# Nanobody substitutions against a MoaD family protein

Target, a MoaD family protein from Thermoprotei: MKIIIRLYGQLQIDYNTREIVVEVNENNLTVKKLLDIINEKHLPGILEKIFGRNTRATHVLLHNGTAVKDLEEKISDEDVIAILPPAVGGRCE

Starting binder, a nanobody (VHH): EVQLQASGGGLVQPGGSLRLSCAASGITDDNTIMSWYRQAPGKQREVVATIANDGYTFYQDSVEGRFTISRDMAKNTVYLQMNSLKPEDTAVYFCNAEILRRRALDYWGQGTQVTVSS

The predicted pose of the binder on its target:
């Protein structure tokens, strides 16, 4: 299956791309598994950026435009996962 | 059909201000992300600012504090207020709309030239 990852904010700058396409040969792909795959093969360090300790802000994951509430959420072919960092362009806390 | 019409560019002196507008038509999805990009001669296109319907905003470091992105939902228009302009801001500015649903949709407006020169 083919999954589209969209990067926003500082992530777009840090990885020098706004989009990656991930091809996975797997049944029952979850958001959690997809994040592991992209961390290993496409976006080194992305898990630390998303889940690393941060005292003020949490990244938002959108699955086809809807906030992900459970990382075990299933992914289908041609789905879009958007990763929005907290508003880091403003003043610090 | 989604169409984006960018306007408001021009020639301005350093320290001056410009307001860019991007009128969007045909967008009916609430999960739309709007961005301004710019491309200077000989350089790659780069993101300047981003705004989402839920209030998320982003500014690249070089424009933060000088530029403000905003959206008028009633007019379906995104603005970029550019203050304290510098020669380094000289570029063609493009607006972009993304609809974050299955089979992600991506639209670009025509560029508008901004020139900051004494």
């Amino acid at each position: 299956m083919k999954i589209i990852i969209r990067l926003y904010g500082q992530l777009q700058i840090d990885y020098n791309t706004r989009e990656i396409v991930v091809e996975v040969n797997e049944n029952n792909l979850t958001v959690k598994k997809l994040l592991d795959i992209i961390n290993e093969k496409h976006l080194p360090g992305i898990l630390e950026k998303i889940f690393g300790r941060n005292t003020r802000a949490t990244h938002v994951l959108l699955h086809n435009g809807t906030a992900v509430k459970d990382l075990e959420e299933k992914i289908s072919d041609e789905d879009v996962i958007a990763i929005l960092p907290p508003a880091v362009g403003g003043r610090c806390e | 059909e989604v169409q984006l019409q960018a306007s408001g560019g021009g020639l301005v002196q350093p320290g001056g201000s410009l307001r860019l507008s991007c009128a969007a038509s045909g967008i009916t999805d609430d999960n739309t992300i709007m961005s301004w990009y710019r491309q200077a001669p000989g350089k790659q296109r780069e993101v300047v600012a981003t705004i989402a319907n839920d209030g998320y905003t982003f500014y690249q470091d070089s424009v933060e504090g000088r530029f403000t992105i905003s959206r008028d939902m009633a007019k379906n228009t995104v603005y970029l207020q550019m203050n304290s302009l510098k020669p380094e801001d000289t570029a063609v500015y493009f607006c972009n709309a993304e609809i974050l649903r299955r089979r992600a949709l991506d639209y670009w407006g025509q560029g508008t030239q901004v020139t900051v020169s004494s």

The site spans a sheet face carrying target Arg6, Tyr8, Val80 and Ala82, a short helix around Gln12, and loops around Arg18, Gly65 and Pro85. The binder's CDR3 lies along the sheet, CDR2 reaches the Pro85 loop, and framework residues meet the helix. Numbering is sequential along each chain, not by an antibody scheme.

All structures and effects on binding here are computed, and none is measured. Each step modifies the baseline, the best design so far.

## 1. F58L and E98K

In the F58L/E98K variant, the binder's predicted hold on the target is far weaker. In the baseline, CDR2 Phe58 packs on target Gly9, Gln10 and Ile13, while CDR3 Glu98 forms salt bridges with target Arg6 and Arg18 and hydrogen-bonds to Tyr8. The variant has no reliable pose. Lysine facing two arginines plausibly causes repulsion, though neither substitution is tested alone.

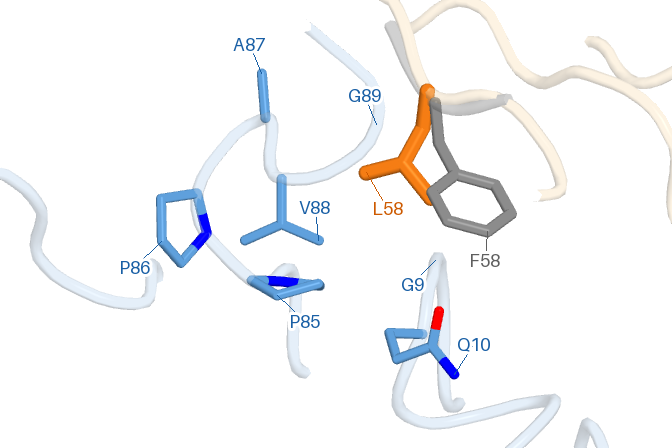
F58L, overlaid on the earlier pose near target Gly9, Gln10 and Pro85, with the old side chain gray, the new one orange and target residues blue. In every panel, a dashed line is a polar contact in that particular model; only those that persist from model to model count as bonds in the text.

## 2. L100G and R102Y

The likely effect of L100G with R102Y is that binding gets much weaker. Binder Leu100 normally packs on target Ala82 and shares a backbone hydrogen bond with Gly65. Binder Arg102 contacts target Asn64 and the acidic stretch from Asp77 to Asp79. The pair removes a hydrophobic side chain and a complementary charge, either of which could matter, and the resulting pose is uncertain.

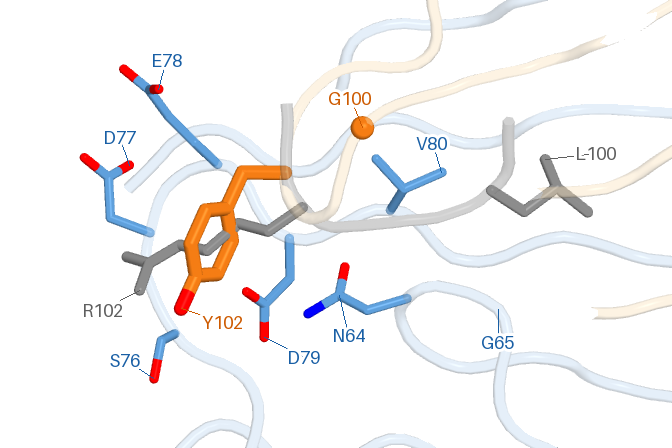
R102Y and L100G near target Asn64, Gly65 and Asp77 to Val80.

## 3. N96D, A104F and D106W

CDR3 is altered by N96D, A104F and D106W, and the binder's modelled grip loosens. In the baseline, binder Asn96 grazes target Arg18, Ala104 rests on target Val80, and Asp106 forms a salt bridge with target Arg18. Losing that bridge or crowding the sheet with two large rings could be responsible, but the variant cannot be placed with confidence.

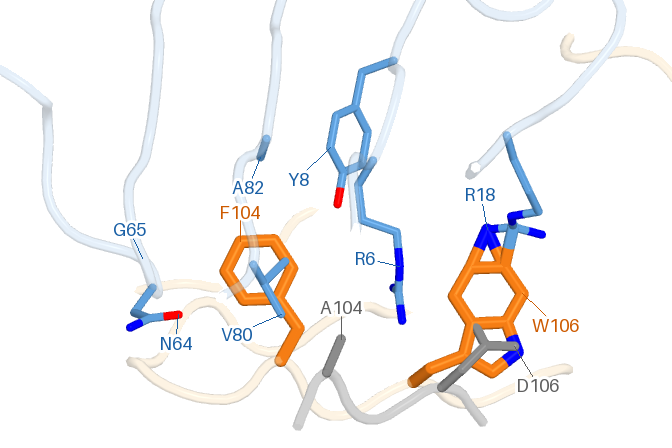
A104F and D106W near target Arg6, Arg18 and Val80.

## 4. Y56H and L100G

The Y56H/L100G variant's affinity is estimated to be lower than the baseline's. CDR2 Tyr56 ordinarily lies against target Leu84, Pro85 and Ala87. Histidine offers that nonpolar loop a smaller, more polar ring, and glycine again strips away the side chain at binder position 100. Reduced packing is a reasonable guess, with no dependable pose to support it.

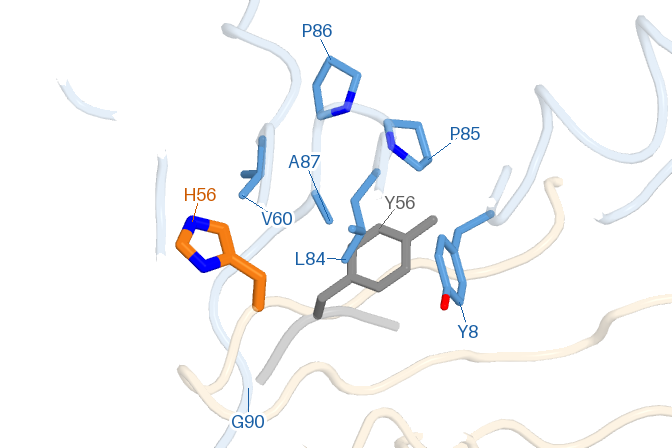
Y56H beside target Leu84, Pro85 and Ala87.

## 5. N31M, L100Y and D106Q

Together, N31M, L100Y and D106Q are predicted to reduce affinity. In CDR1, Met31 trades asparagine's hydrogen bond to target Gly65 for packing on Leu62. Binder Tyr100 packs more broadly and hydrogen-bonds to target Tyr8, but loses the backbone bond to Gly65. Binder Gln106 reduces the salt bridge with target Arg18 to a hydrogen bond, and Arg102 and Arg103 lose their bonds to the target's acidic stretch. The polar losses may outweigh the added packing.

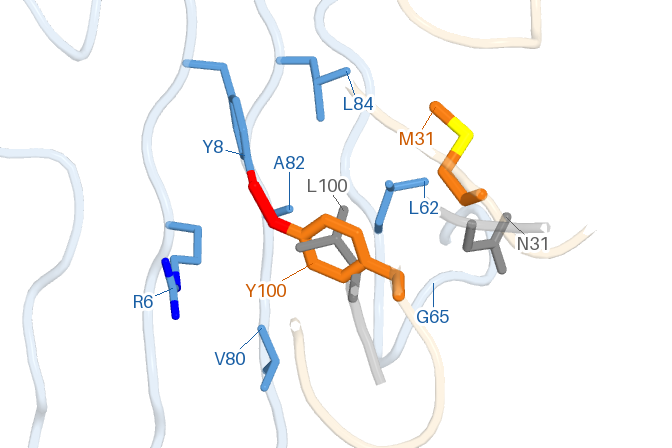
L100Y and N31M near target Tyr8, Leu62, Gly65 and Ala82.

## 6. A104L

The predicted effect of A104L on binding is favorable. Where alanine touches only target Val80, leucine also reaches Ile4 and Arg6, and binder Asp106 gains a salt bridge with target Arg6. The longer side chain appears to cover nonpolar sheet surface that a methyl group leaves open. A104L enters the baseline.

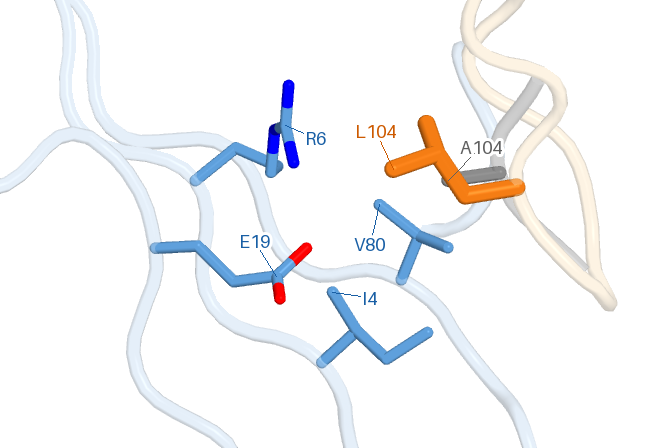
A104L beside target Ile4, Arg6 and Val80.

## 7. Y59E, R101A and L104V

With Y59E, R101A and L104V, the binder's computed hold is weaker. Binder position 59 has no lasting target contact either way, and 101 only brushes the surface. Binder Val104 keeps target Arg6 and Val80 but falls short of Ile4, while Leu100 shifts from target Gly65 and Ala82 toward Tyr8. Valine's shorter reach is one possible cause, though it is not isolated.

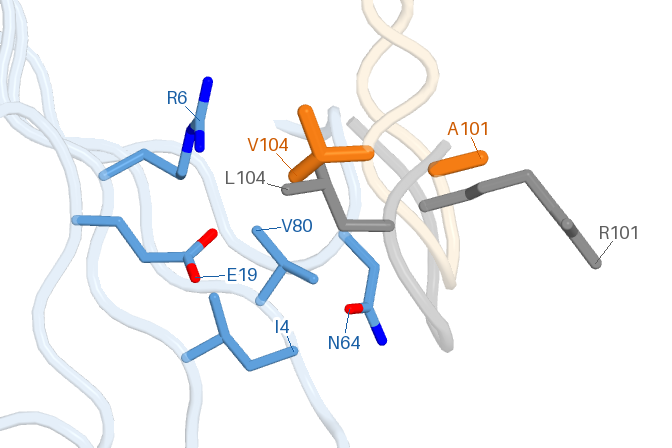
L104V and R101A near target Ile4, Arg6, Asn64 and Val80.

## 8. E98D, L100F and R102K

E98D, L100F and R102K together are likely to weaken binding. Binder Asp98 keeps glutamate's contacts, and Phe100 gives up the backbone bond to target Gly65 while packing on Tyr8, Asn64, Gly65 and Ala82. Binder Lys102 scarcely reaches target Asn64 and leaves Asp77 and Glu78, and neighboring Arg103 also lets go of target Glu78. This release of the CDR3 tip, despite the conserved charge, may explain the decline.

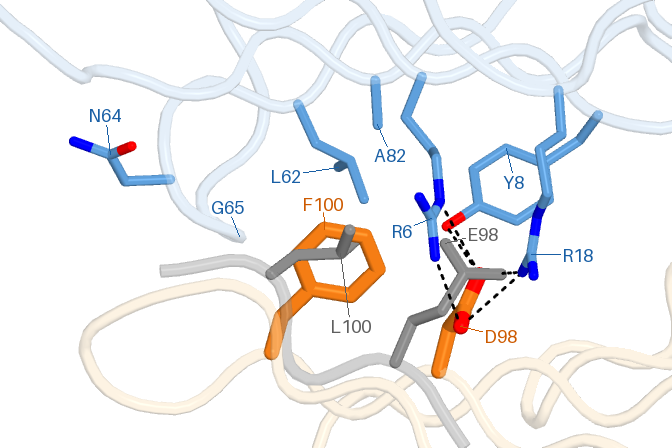
L100F and E98D near target Arg6, Tyr8, Arg18 and Gly65.

## 9. N96T, R101N and L104N

The binder receives N96T, R101N and L104N, and its predicted grip loosens sharply. Binder positions 96 and 101 make marginal contact at most, before or after. Binder Asn104 retains target Ile4 but loses Arg6 and Val80, and Arg102 and Arg103 pull away from target Glu78. A polar amide probably suits this nonpolar patch poorly, although the other substitutions may contribute.

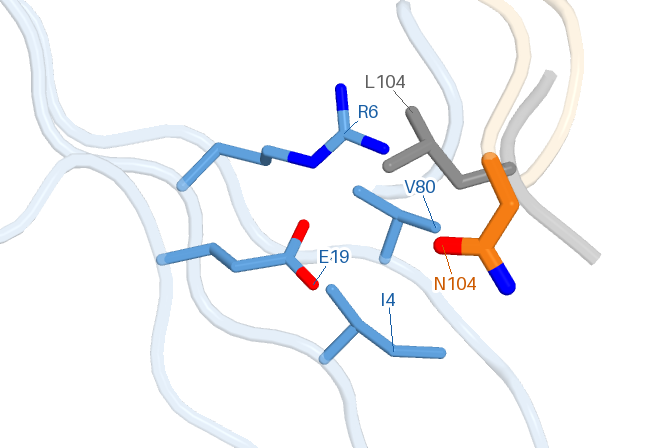
L104N beside target Ile4, Arg6 and Val80.

## 10. I33E and Y59K

Affinity with I33E and Y59K is estimated to be far below the baseline's. CDR1 Ile33 packs on target Tyr8 and Leu84, whereas binder Tyr59 has no steady partner. Burying a carboxylate against those hydrophobic residues is the likelier problem, but no trustworthy pose emerges and the two effects cannot be separated.

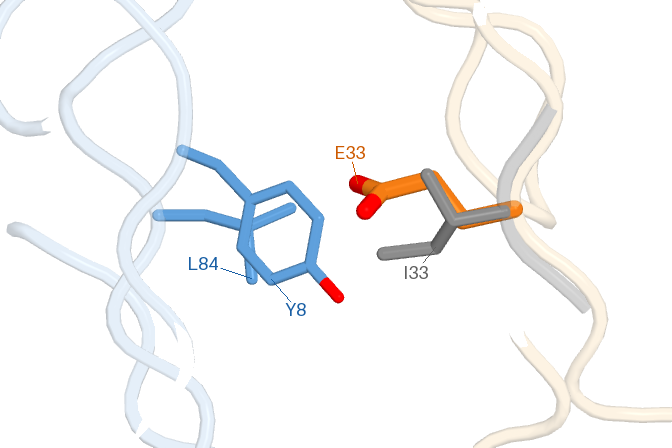
I33E, overlaid on the earlier pose beside target Tyr8 and Leu84.

## 11. R102Y

On its own, R102Y is predicted to reduce affinity severely. Baseline Arg102 hydrogen-bonds with target Asn64 and Asp77 and packs on Glu78. The tyrosine variant has no convincing pose, so the cause is uncertain, but a neutral ring may be a poor replacement for a flexible cation beside an acidic stretch. This substitution could by itself account for step 2.

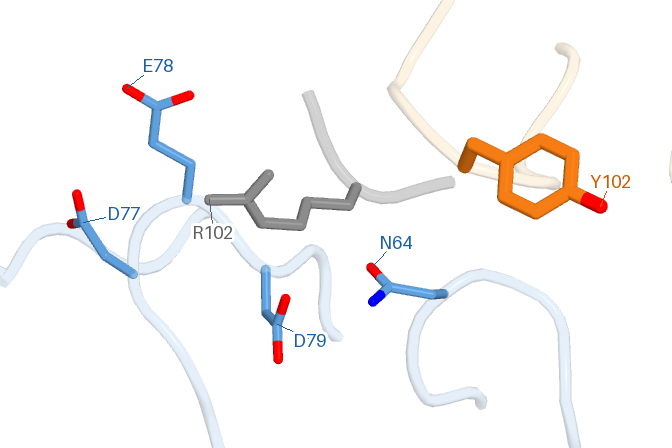
R102Y near target Asn64, Asp77, Glu78 and Asp79.

## 12. L100V

The modelled effect of L100V is strongly detrimental. Valine packs on target Leu62, losing leucine's contact with Ala82 and its backbone bond to Gly65. Binder Asn31 also stops packing on target Gly65, Val47 comes off target Gln12, and Arg102 loses its bond to target Asn64. A short side chain that branches close to the backbone may seat the loop differently and disturb its neighbors.

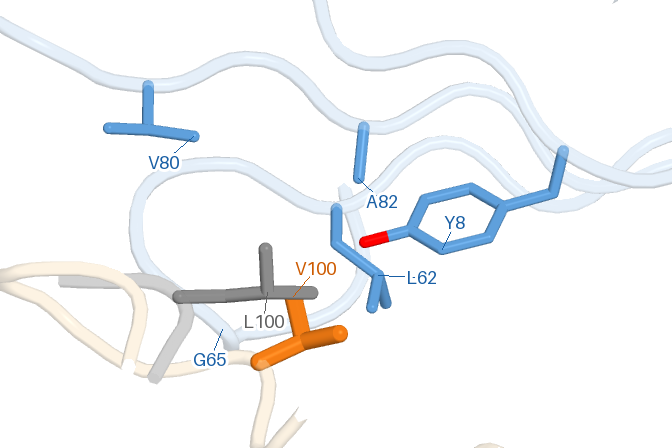
L100V near target Leu62, Gly65 and Ala82.

## 13. A52T and F58V

In the A52T/F58V variant, the predicted hold on the target is stronger. In CDR2, Thr52 brushes target Leu84 where alanine has no steady contact, and Val58 packs on Leu84 and Pro85 instead of phenylalanine's Gly9, Gln10 and Ile13. Binder Tyr37 gains a hydrogen bond to target Arg18, Val47 moves from target Ile13 to Gly9, and Thr50 meets target Tyr8. Removing the ring may let this face settle closer, though the credit belongs to the pair. Both substitutions join the baseline.

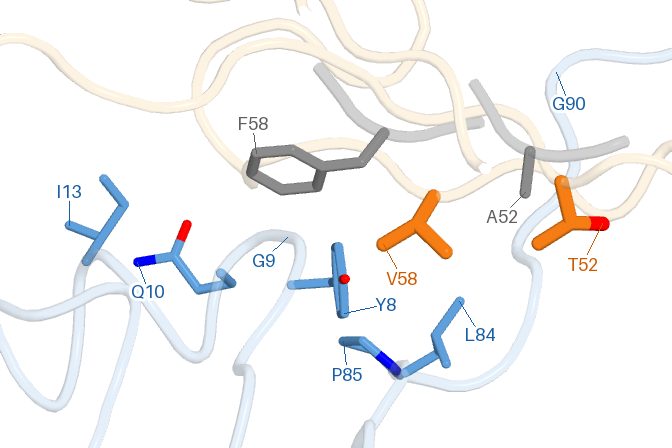
F58V and A52T near target Gly9, Ile13, Leu84 and Pro85.

## 14. D106E

The likely effect of D106E is that binding gets neither stronger nor weaker. Glutamate keeps aspartate's salt bridges to target Arg6 and Arg18, although binder Glu98 loses its own to Arg18. Either acid seems able to reach these flexible side chains. The baseline retains Asp106.

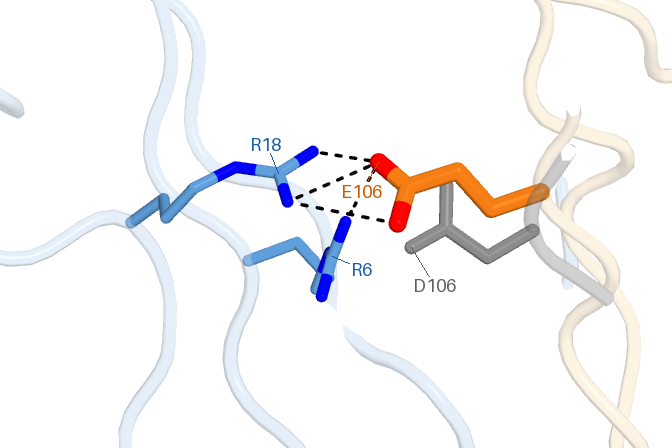
D106E beside target Arg6 and Arg18.

## 15. L100F

The binder is altered by L100F alone, and its computed grip stays about the same. Phenylalanine loses leucine's backbone bond to target Gly65 but extends the packing to Asn64 and Val80. Binder Ile33 gains target Leu62, while Asn31 and Arg102 lose hydrogen bonds to target Asn64 and Asp77, respectively. The ring's extra surface may offset these losses, which valine seemingly cannot do. Leu100 stays in the baseline.

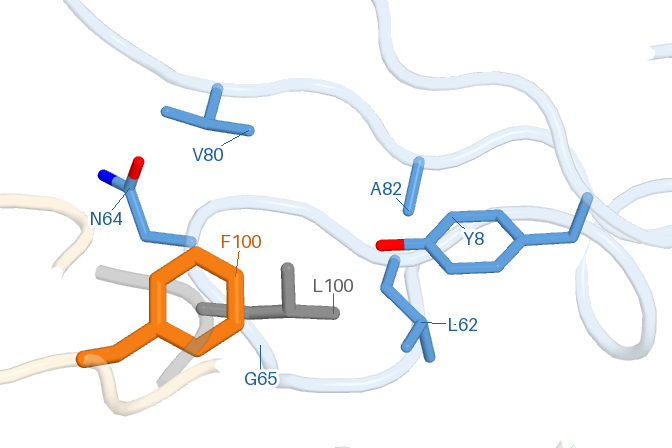
L100F near target Asn64, Gly65 and Val80.

## 16. T57A, E98D and L100F

The T57A/E98D/L100F variant's affinity is estimated to be higher than the baseline's. Binder position 57 only skims target Ala87 with either residue. Binder Asp98 preserves the bonds to target Arg6, Tyr8 and Arg18, and Phe100 packs as in step 15. Binder Thr52 now packs on target Leu84 in place of Val58, and Tyr56 shifts from target Val60 to His59.

Since L100F alone is neutral, the gain presumably involves T57A, E98D or the combination, but the contacts do not clearly explain it. Step 8 includes two of these substitutions, though with R102K and on an earlier baseline. All three are carried forward.

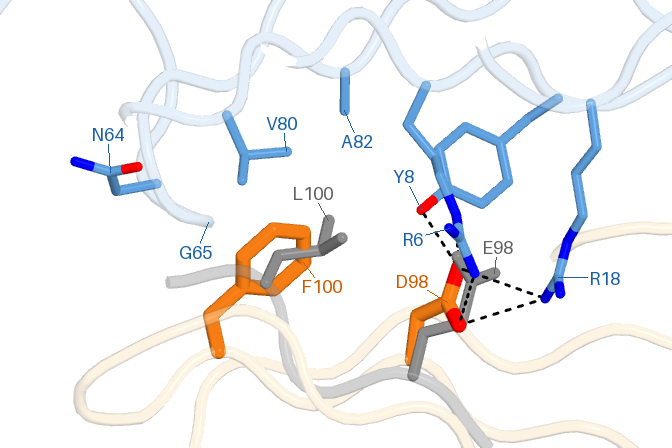
L100F and E98D near target Arg6, Tyr8, Arg18, Gly65 and Val80.

## The resulting design

The best design carries A52T, T57A, F58V, E98D, L100F and A104L. It is predicted to bind far better than the starting nanobody, with a confidently modelled interface.

Final sequence: EVQLQASGGGLVQPGGSLRLSCAASGITDDNTIMSWYRQAPGKQREVVATITNDGYAVYQDSVEGRFTISRDMAKNTVYLQMNSLKPEDTAVYFCNADIFRRRLLDYWGQGTQVTVSS

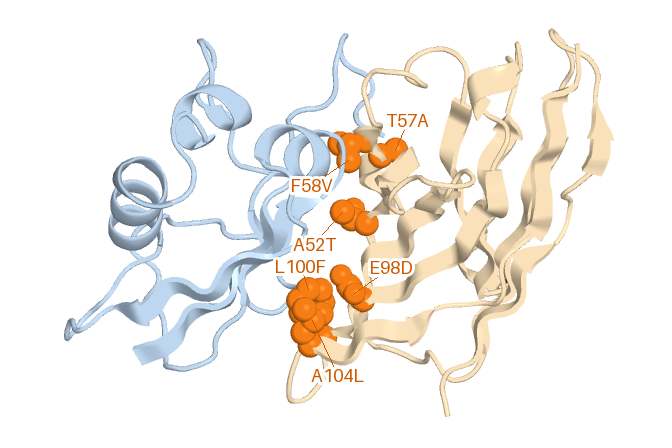
The final complex, with the target pale blue, the binder pale orange and the substituted side chains as orange spheres.

## What the predictions favor

The predictions favor acids at binder positions 98 and 106, facing target Arg6 and Arg18, with either aspartate or glutamate forming the salt bridges. Hydrophobic residues surround this charged center. Leucine at binder 104 covers the sheet at target Val80 and is the only substitution shown to help alone. Binder 100 suits leucine or phenylalanine against the target's Gly65 loop, and binder Ile33 covers target Tyr8.

In CDR2, the favored arrangement keeps Tyr56 along the target's Leu84 to Ala87 loop and pairs Thr52 with the compact Val58. Framework Tyr37 and Val47 meet the target helix at Gln12. Binder Arg102 is worth retaining, since both replacements tried occur only in poorer variants, although it is not among the final model's main contacts.

The clearest things to avoid are valine at binder 100 and tyrosine at 102, each very costly alone. Evidence from combined substitutions also argues, less firmly, against a positive charge at 98, a neutral residue at 106, an acid at 33, glycine at 100, and a shorter or polar replacement for Leu104.